# Nanobody mutations at the interface with a DUF7344 domain-containing protein

The target is a DUF7344 domain-containing protein from Halobacteria: MTEIRGKIDGQHGPPLDDFFEAMADRHRRHVLYYFREHDEDVASTADLVSFLLEHDSDRPERETVATRLHHVTLPKLADCGLLEYDPRSETVRYRDDHRFEDCIDHSAWTEFQST

The starting nanobody, numbered sequentially along the chain, is: QVQLQESGGGLVQPGGSLRLSCAASGTTRRLNLLGWYRQAPGKERELVASISRSGKTKYAESVEGRFTISRDNVKNTLYLQMNSLKPEDTAMYYCRDVYSPSWGQGTQVTVSS

Computed backbone of the complex, before any changes:
């Protein structure tokens, strides 16, 4: 039997199915893109809203994006195990997982082919 | 934000070669995915090559085998070696952090006899 702090079978982060479920929404993908581009694993919701607005051609109001981020996008990413969201402090902590880096980059290759 | 400056374009005959450079300045962000785009007259910009920080590359089918993307992570410089150039490669070429919506001025490549 493995030790209490024993071997992790490379499943320290979310299952593969939960990762792909997270990737099935534009706003959830763009939050992941944010953390791929930035050095820190901690971000404010304000920073995430600014990033989402930069990439949204529909030009939504900031408050609309922030509301969806708070009620829908971040809770779902947290349920998928990709980040921790503290709505009281408006802080997000990304759970970096090297298994998914190439997939996120390939998604960006596809999504940002032209603008 | 990161500032990206393209250089190395020019006029070249079909079958010739050019080497484009892209210098990054500003923030110390990871720059995890860098790419070269091009825009021919009357067309949308297209991503023709990308390279991750770990060195993994991807190419558009139209340039694969002829173009080579590379990067120097110490100098924060991105390169595009373009061989066997064709008139269809004539375009304004841009380097970009693929995750960022920002564009530079670009560098013109013209392939003409």
């Amino acid at each position: 039997m493995t030790e209490i702090r024993g071997k992790i079978d490379g499943q320290h982060g979310p299952p593969l199915d939960d990762f792909f479920e997270a990737m099935a929404d534009r706003h959830r993908r763009h939050v992941l893109y944010y953390f791929r581009e930035h050095d820190e694993d901690v971000a404010s919701t304000a920073d995430l809203v600014s990033f989402l607005l930069e990439h949204d051609s529909d030009r939504p109001e900031r408050e609309t994006v922030a509301t969806r981020l708070h009620h829908v996008t971040l809770p779902k990413l947290a349920d998928c195990g990709l980040l921790e969201y503290d709505p009281r402090s408006e802080t997000v902590r990304y759970r970096d997982d090297h298994r998914f880096e190439d997939c996120i980059d390939h998604s960006a290759w596809t999504e940002f082919q032209s603008t | 934000q990161v500032q990206l400056q393209e250089s190395g374009g020019g006029l070249v005959q079909p079958g010739g070669s050019l080497r484009l450079s892209c210098a990054a300045s500003g923030t110390t962000r990871r720059l995890n995915l860098l790419g070269w785009y091009r825009q021919a007259p009357g067309k949308e910009r297209e991503l023709v090559a990308s390279i991750s920080r770990s060195g993994k590359t991807k190419y558009a089918e139209s340039v694969e085998g002829r173009f080579t993307i590379s990067r120097d992570n110490v100098k924060n410089t991105l390169y595009l070696q373009m061989n066997s150039l064709k008139p269809e490669d004539t375009a304004m070429y841009y380097c970009r952090d693929v995750y960022s919506p920002s564009w530079g001025q670009g560098t013109q490549v013209t392939v003409s006899s």

All structures and outcomes here are computed predictions, and none is a laboratory measurement.

## First contacts across the CDR loops

Arg30→Gly, in the nanobody's CDR1, is disfavored by the calculation. The arginine forms a salt bridge with the target's Asp39 and hydrogen-bonds to the backbone at His38 and Asp39. Glycine has no side chain for this work, and the variant cannot be placed reliably on the target.

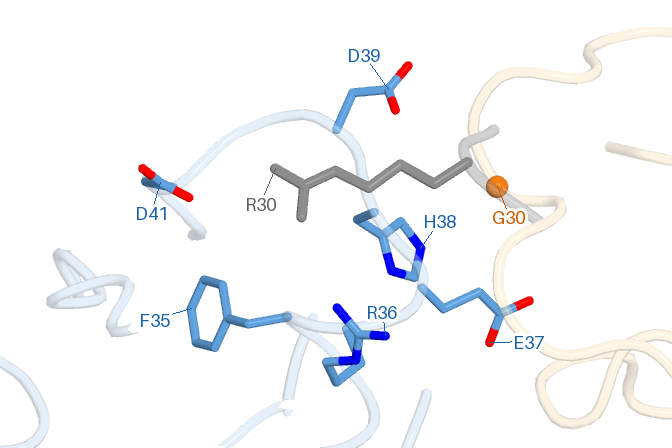
Arg30→Gly overlaid on the earlier pose near target residues Phe35 to Asp39 and Asp41, with the old side chain gray, the new residue orange and the target blue. In every panel, a dashed line is a polar contact in that particular model; the text follows the consensus of the predictions, so the two can differ.

Asn32→Glu + Lys58→Asn is predicted to boost binding and becomes the working design. In CDR1, Glu32 replaces a hydrogen bond to the backbone of the target's Arg36 with a salt bridge to its side chain. In CDR2, Asn58 keeps the lysine's hydrogen bond to target His106 and its contact with Trp109. The charge pairing may help, but neither mutation is tested alone.

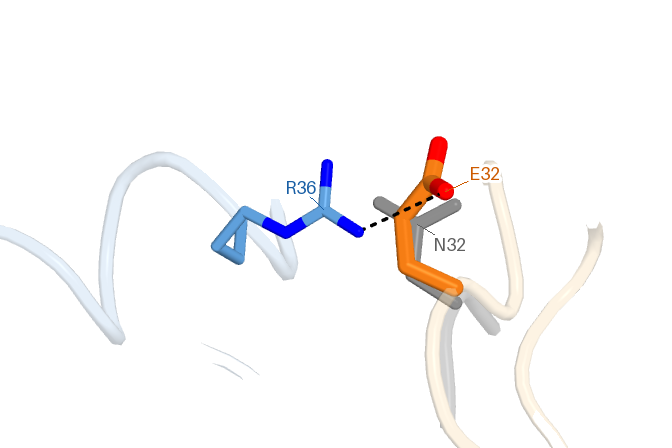
Asn32→Glu beside the target's Arg36.

The calculation favors Ser100→Gly in CDR3, and it is carried forward. Serine has no lasting contact, and glycine only grazes the target's His55. Elsewhere, nanobody Arg29 gains a salt bridge to target Glu54, so glycine's flexibility may let the loops settle differently.

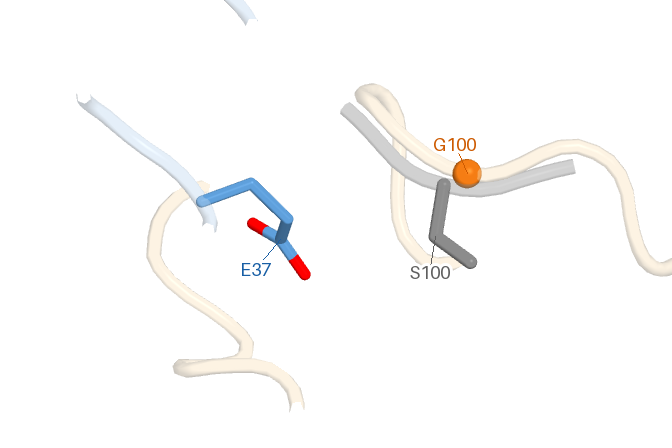
Ser100→Gly near the target's Glu37.

## CDR1 and the target's loop around Asp39

Arg29→Trp is predicted to diminish binding sharply. Arginine lies against the target's Glu37 and pairs with Glu54, whereas tryptophan finds no stable partner. This acidic surface appears to suit a flexible cation better than a bulky, neutral ring.

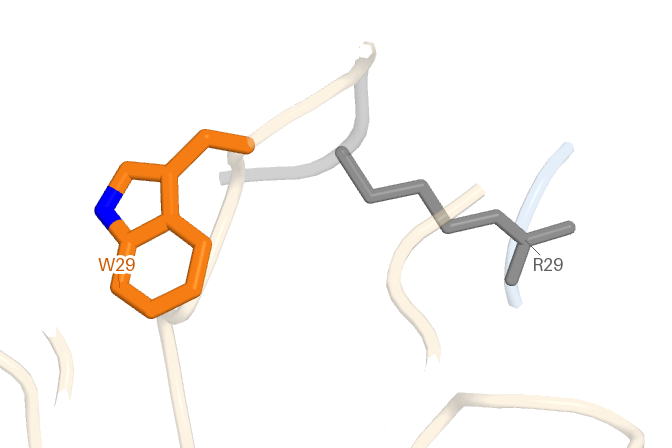
Arg29→Trp, with the old binder overlaid on the new pose and no target residue near enough to draw.

Thr28→Gly is favored by the calculation and joins the working design. Threonine makes no persistent contact, but glycine forms a main-chain hydrogen bond with the target's Asp39, perhaps because it can approach more closely. Nanobody Arg29 gains a hydrogen bond to target His38 and gives up Glu54, while nanobody Arg30 loses its salt bridge to Asp39.

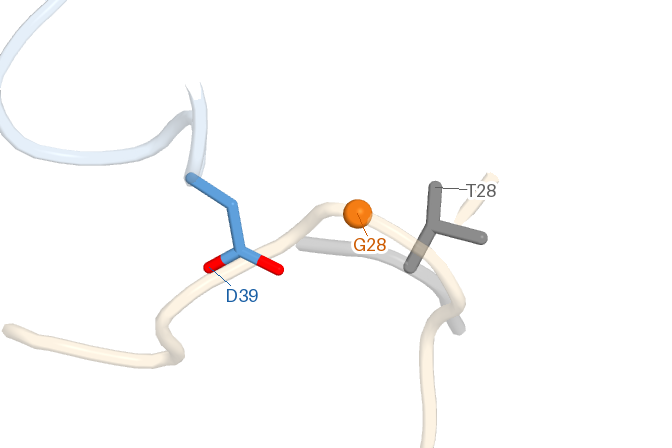
Thr28→Gly beside the target's Asp39.

Arg30→Lys leaves predicted binding about the same, so arginine stays. Lysine still lies along target residues Glu37 to Asp39. It lacks arginine's salt bridge to Asp41 and hydrogen bonds to the His38 and Asp39 backbone, but bonds to the backbone of Phe35. A long, positive side chain seems to matter more than any particular partner.

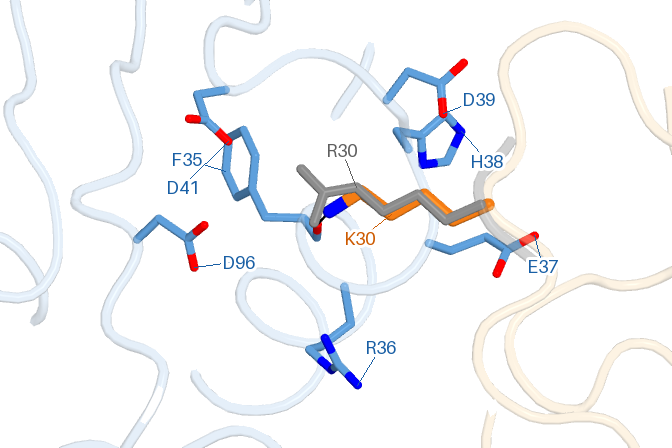
Arg30→Lys among the target's Phe35 to Asp39, Asp41 and Asp96.

## CDR2, CDR3 and the target's helices

Tyr59→Trp + Asp97→Gln is strongly disfavored by the calculation. Either aromatic residue at CDR2 position 59 merely brushes the target's Trp109. In CDR3, glutamine replaces a like-charge approach to target Glu37 with a hydrogen bond. These contacts do not explain the loss, and neither mutation can be singled out.

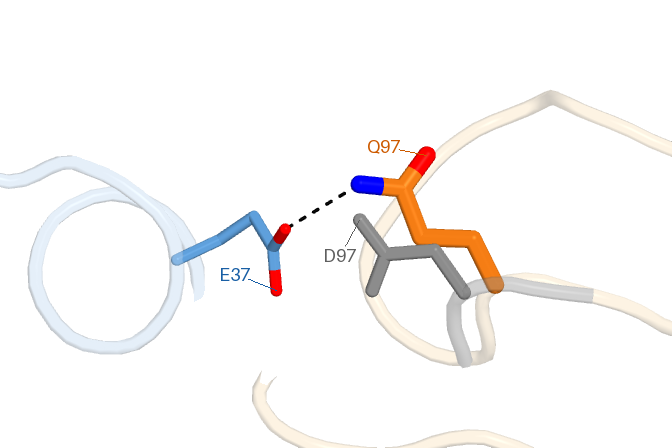
Asp97→Gln beside the target's Glu37.

With Pro101→Ser in CDR3, predicted binding is boosted, and the working design takes the serine. Both residues rest against the target's Glu54, so direct contacts say little. Releasing proline's backbone constraint may help, and nanobody Arg30 also no longer sits close to the like-charged target Arg36.

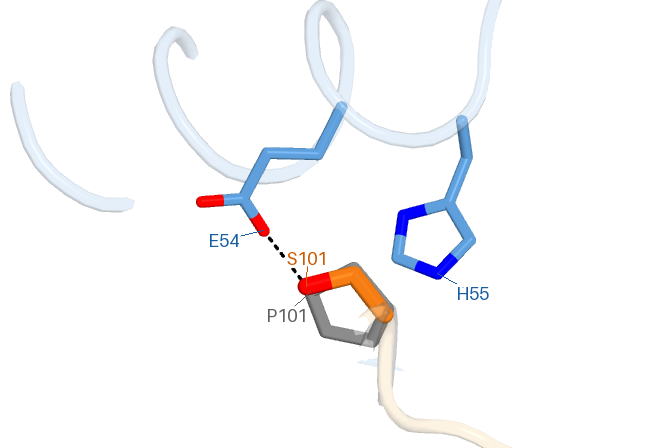
Pro101→Ser near the target's Glu54 and His55.

The calculation is essentially indifferent to Lys56→Ile in CDR2, and lysine is retained. Isoleucine keeps contact with the target's Asp102 but cannot form the salt bridge, which suggests that this ion pair contributes little.

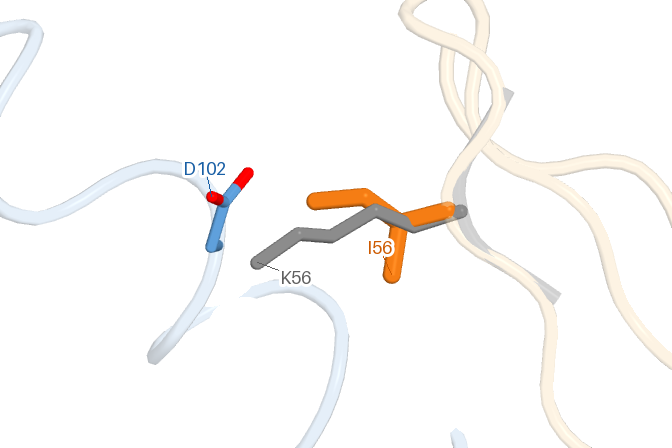
Lys56→Ile beside the target's Asp102.

## The helix around Asp105 and the neighboring surface

A large drop in binding is predicted for Leu33→Phe. Both side chains contact the target's Asp105, but with phenylalanine, nanobody residues 28 to 30 lose hydrogen bonds to target His38 and Asp39. The larger ring plausibly nudges CDR1 out of position.

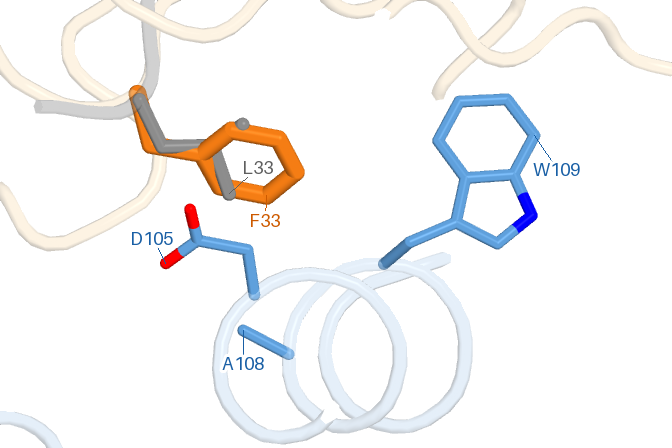
Leu33→Phe near the target's Asp105, Ala108 and Trp109.

Ser54→Arg makes no appreciable difference to the calculation and is not adopted. Serine scarcely reaches the target's Asp102, while this CDR2 arginine forms salt bridges with Glu101 and Asp102. Any benefit may be offset elsewhere, as nanobody Arg30 loses target Asp41 and nanobody Tyr99 loses its packing against target Asp105.

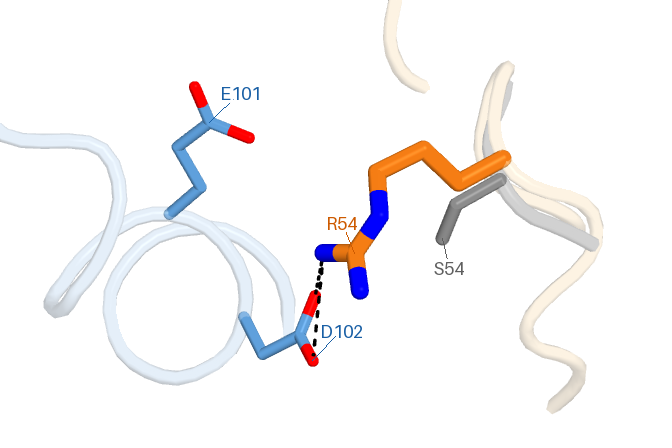
Ser54→Arg beside the target's Glu101 and Asp102.

## Backbone contacts and the site around Tyr99

The calculation heavily disfavors Gly28→Arg. The main-chain hydrogen bond to the target's Asp39 gives way to a glancing contact, despite the complementary charges, and nanobody Arg30 switches its salt bridge from target Asp41 to Asp39. As with threonine, a side chain here seems to hinder the backbone's approach.

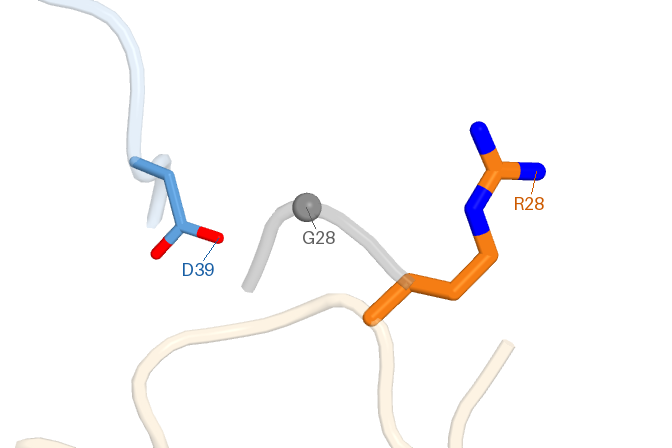
Gly28→Arg near the target's Asp39.

Tyr59→His + Tyr99→Arg is predicted to diminish binding greatly. Position 59 remains marginal to the target's Trp109. The CDR3 tyrosine, however, nestles among target Tyr33, Arg36, Glu37, Asp105 and Ala108, hydrogen-bonding to Asp105 and the Ile104 backbone. Arginine instead pairs with Glu37 and lies against Phe51, His55 and Phe112. The pose shifts and CDR1 loses contacts, which points toward position 99 without isolating it.

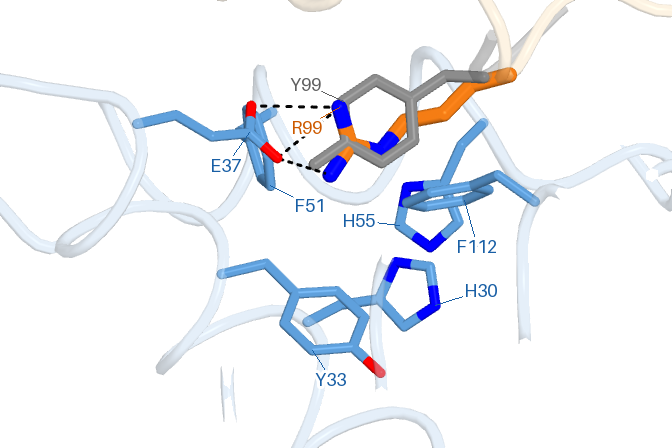
Tyr99→Arg among the target's His30, Tyr33, Glu37, Phe51, His55 and Phe112, with the old binder overlaid on the new pose.

Gly100→Pro is strongly disfavored by the calculation, and no dependable pose emerges. In the working design, the glycine backbone hydrogen-bonds to the target's His55. Proline lacks an amide hydrogen and restricts the backbone, either of which could disrupt this part of CDR3.

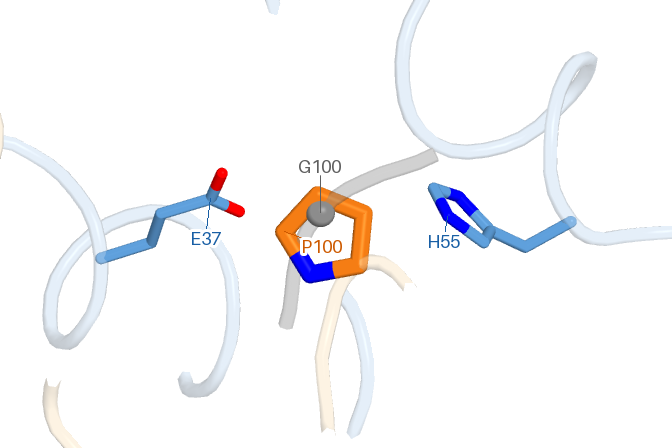
Gly100→Pro near the target's Glu37 and His55.

Predicted binding is much diminished by Gly28→Thr + Arg30→Pro. Neither new residue holds a contact, so glycine's bond to the target's Asp39 disappears along with arginine's network from Phe35 to Asp41. Nanobody Arg29 moves from target Glu37 and His38 to Asp39, evidently without compensating. Both mutations may contribute.

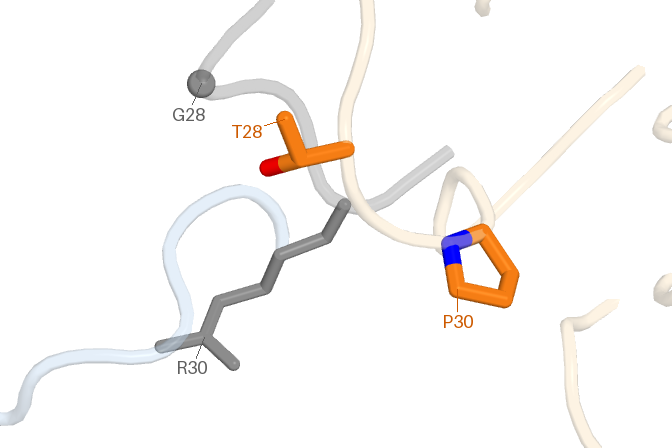
Gly28→Thr + Arg30→Pro, with the old binder overlaid on the new pose and no target residue near enough to draw.

## Polar side chains in the CDR loops

Asn58→Ile is disfavored by a wide margin in the calculation. Isoleucine keeps asparagine's contact with the target's Trp109 and adds one with His106. However, the nanobody's framework Arg45 loses its main-chain bond to target Thr115, and nanobody Glu32 approaches the like-charged target Asp105. The branched, nonpolar side chain may alter how the nanobody sits.

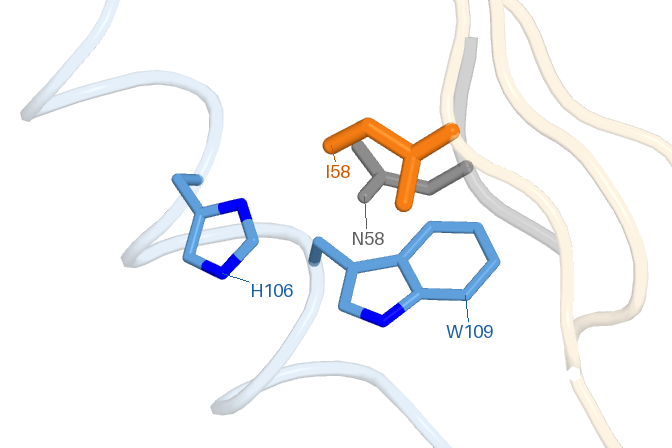
Asn58→Ile beside the target's His106 and Trp109.

Tyr99→Asp is predicted to diminish binding severely, and the complex has no well-defined pose. Aspartate removes the ring and hydroxyl that engage the target from Tyr33 to Ala108. It would also bring a negative charge near the target's Glu37 and Asp105.

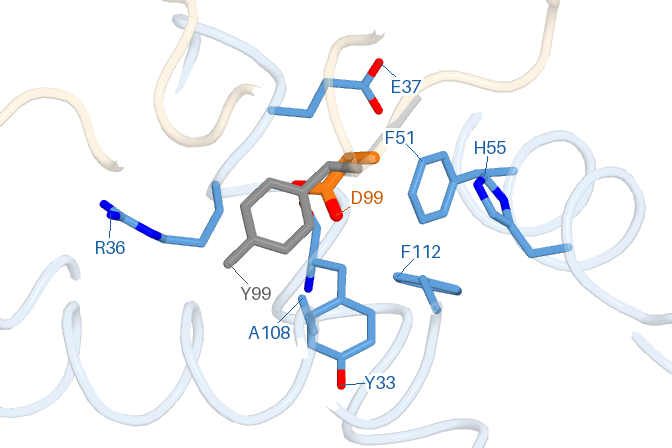
Tyr99→Asp overlaid on the earlier pose among the target's Tyr33, Arg36, Glu37, Phe51, His55, Ala108 and Phe112.

For Asp97→Ile, the prediction is largely unchanged, and aspartate remains. Isoleucine rests against the target's Glu37 without the charge repulsion, and nanobody Val98 and Tyr99 gain packing, though nanobody Arg29 loses its hydrogen bond to target His38. As with glutamine, removing the like charge yields no evident advantage.

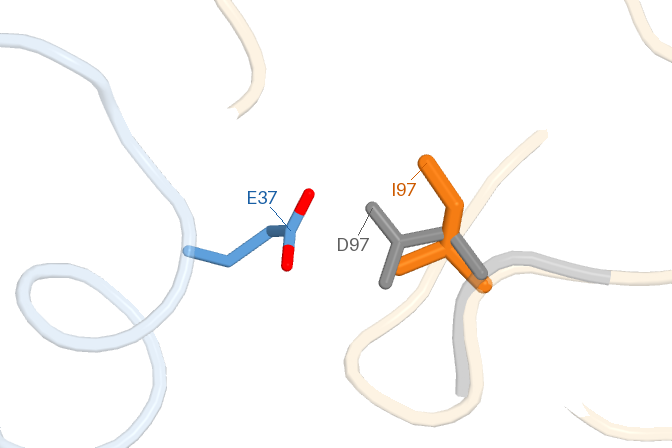
Asp97→Ile beside the target's Glu37.

Arg30→Ser + Gly100→Ser is sharply disfavored by the calculation, which finds no trustworthy pose. The working design uses Arg30 to hold the target's Phe35 to Asp41 segment and Gly100 to bond to His55. Serine is probably too short for the first role and already fares worse than glycine at position 100, but their shares cannot be separated.

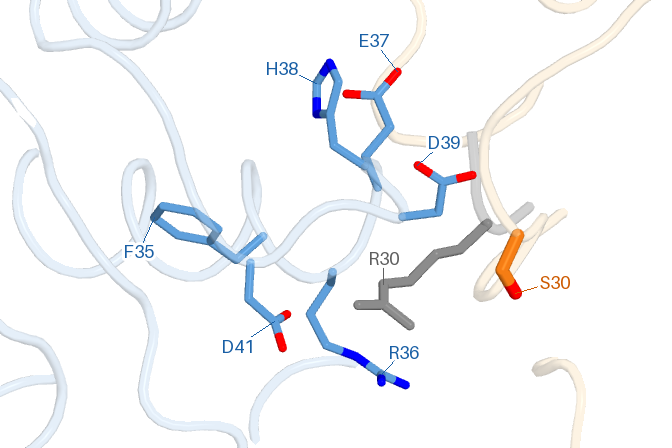
Arg30→Ser overlaid on the earlier pose near the target's Phe35 to Asp39 and Asp41.

## The resulting interface

The best design carries Thr28→Gly + Asn32→Glu + Lys58→Asn + Ser100→Gly + Pro101→Ser. It is strongly favored over the starting nanobody, and its interface is predicted with confidence.

Its sequence is: QVQLQESGGGLVQPGGSLRLSCAASGTGRRLELLGWYRQAPGKERELVASISRSGKTNYAESVEGRFTISRDNVKNTLYLQMNSLKPEDTAMYYCRDVYGSSWGQGTQVTVSS

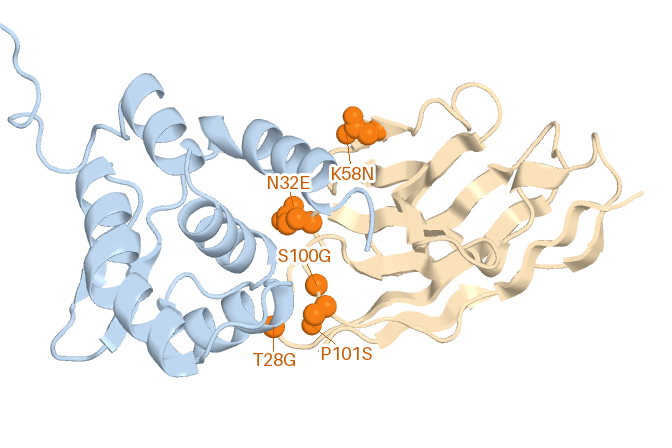
The final complex, with the target pale blue, the nanobody pale orange and side chains that differ from the start shown as orange spheres.

The predictions favor a CDR1 that follows the target's Glu37 to Asp41 segment closely, with glycine at 28, arginine at 29, and arginine or lysine at 30. Glu32 complements target Arg36, although its benefit is seen only together with Asn58. In CDR3, they favor Tyr99 between the target's helices, followed by Gly100 and Ser101, which lie against target His55 and Glu54. Nanobody Leu47, Ser50 and Asn58 cover target Trp109, and the framework hydrogen-bonds to the target's C-terminal residues, though of these only position 58 is varied.

The calculations argue against a side chain at nanobody position 28, large rings at 29 or 33, loss of the long cation at 30, isoleucine at 58, a charged replacement for Tyr99, and proline at 100. Both variants that alter Tyr59 also fare poorly, each with a second mutation. Adding salt bridges at 54, or removing the like charge at 97, brings no predicted gain. Overall, the modelled target appears to reward close backbone fit and a well-seated tyrosine more than additional charge pairs.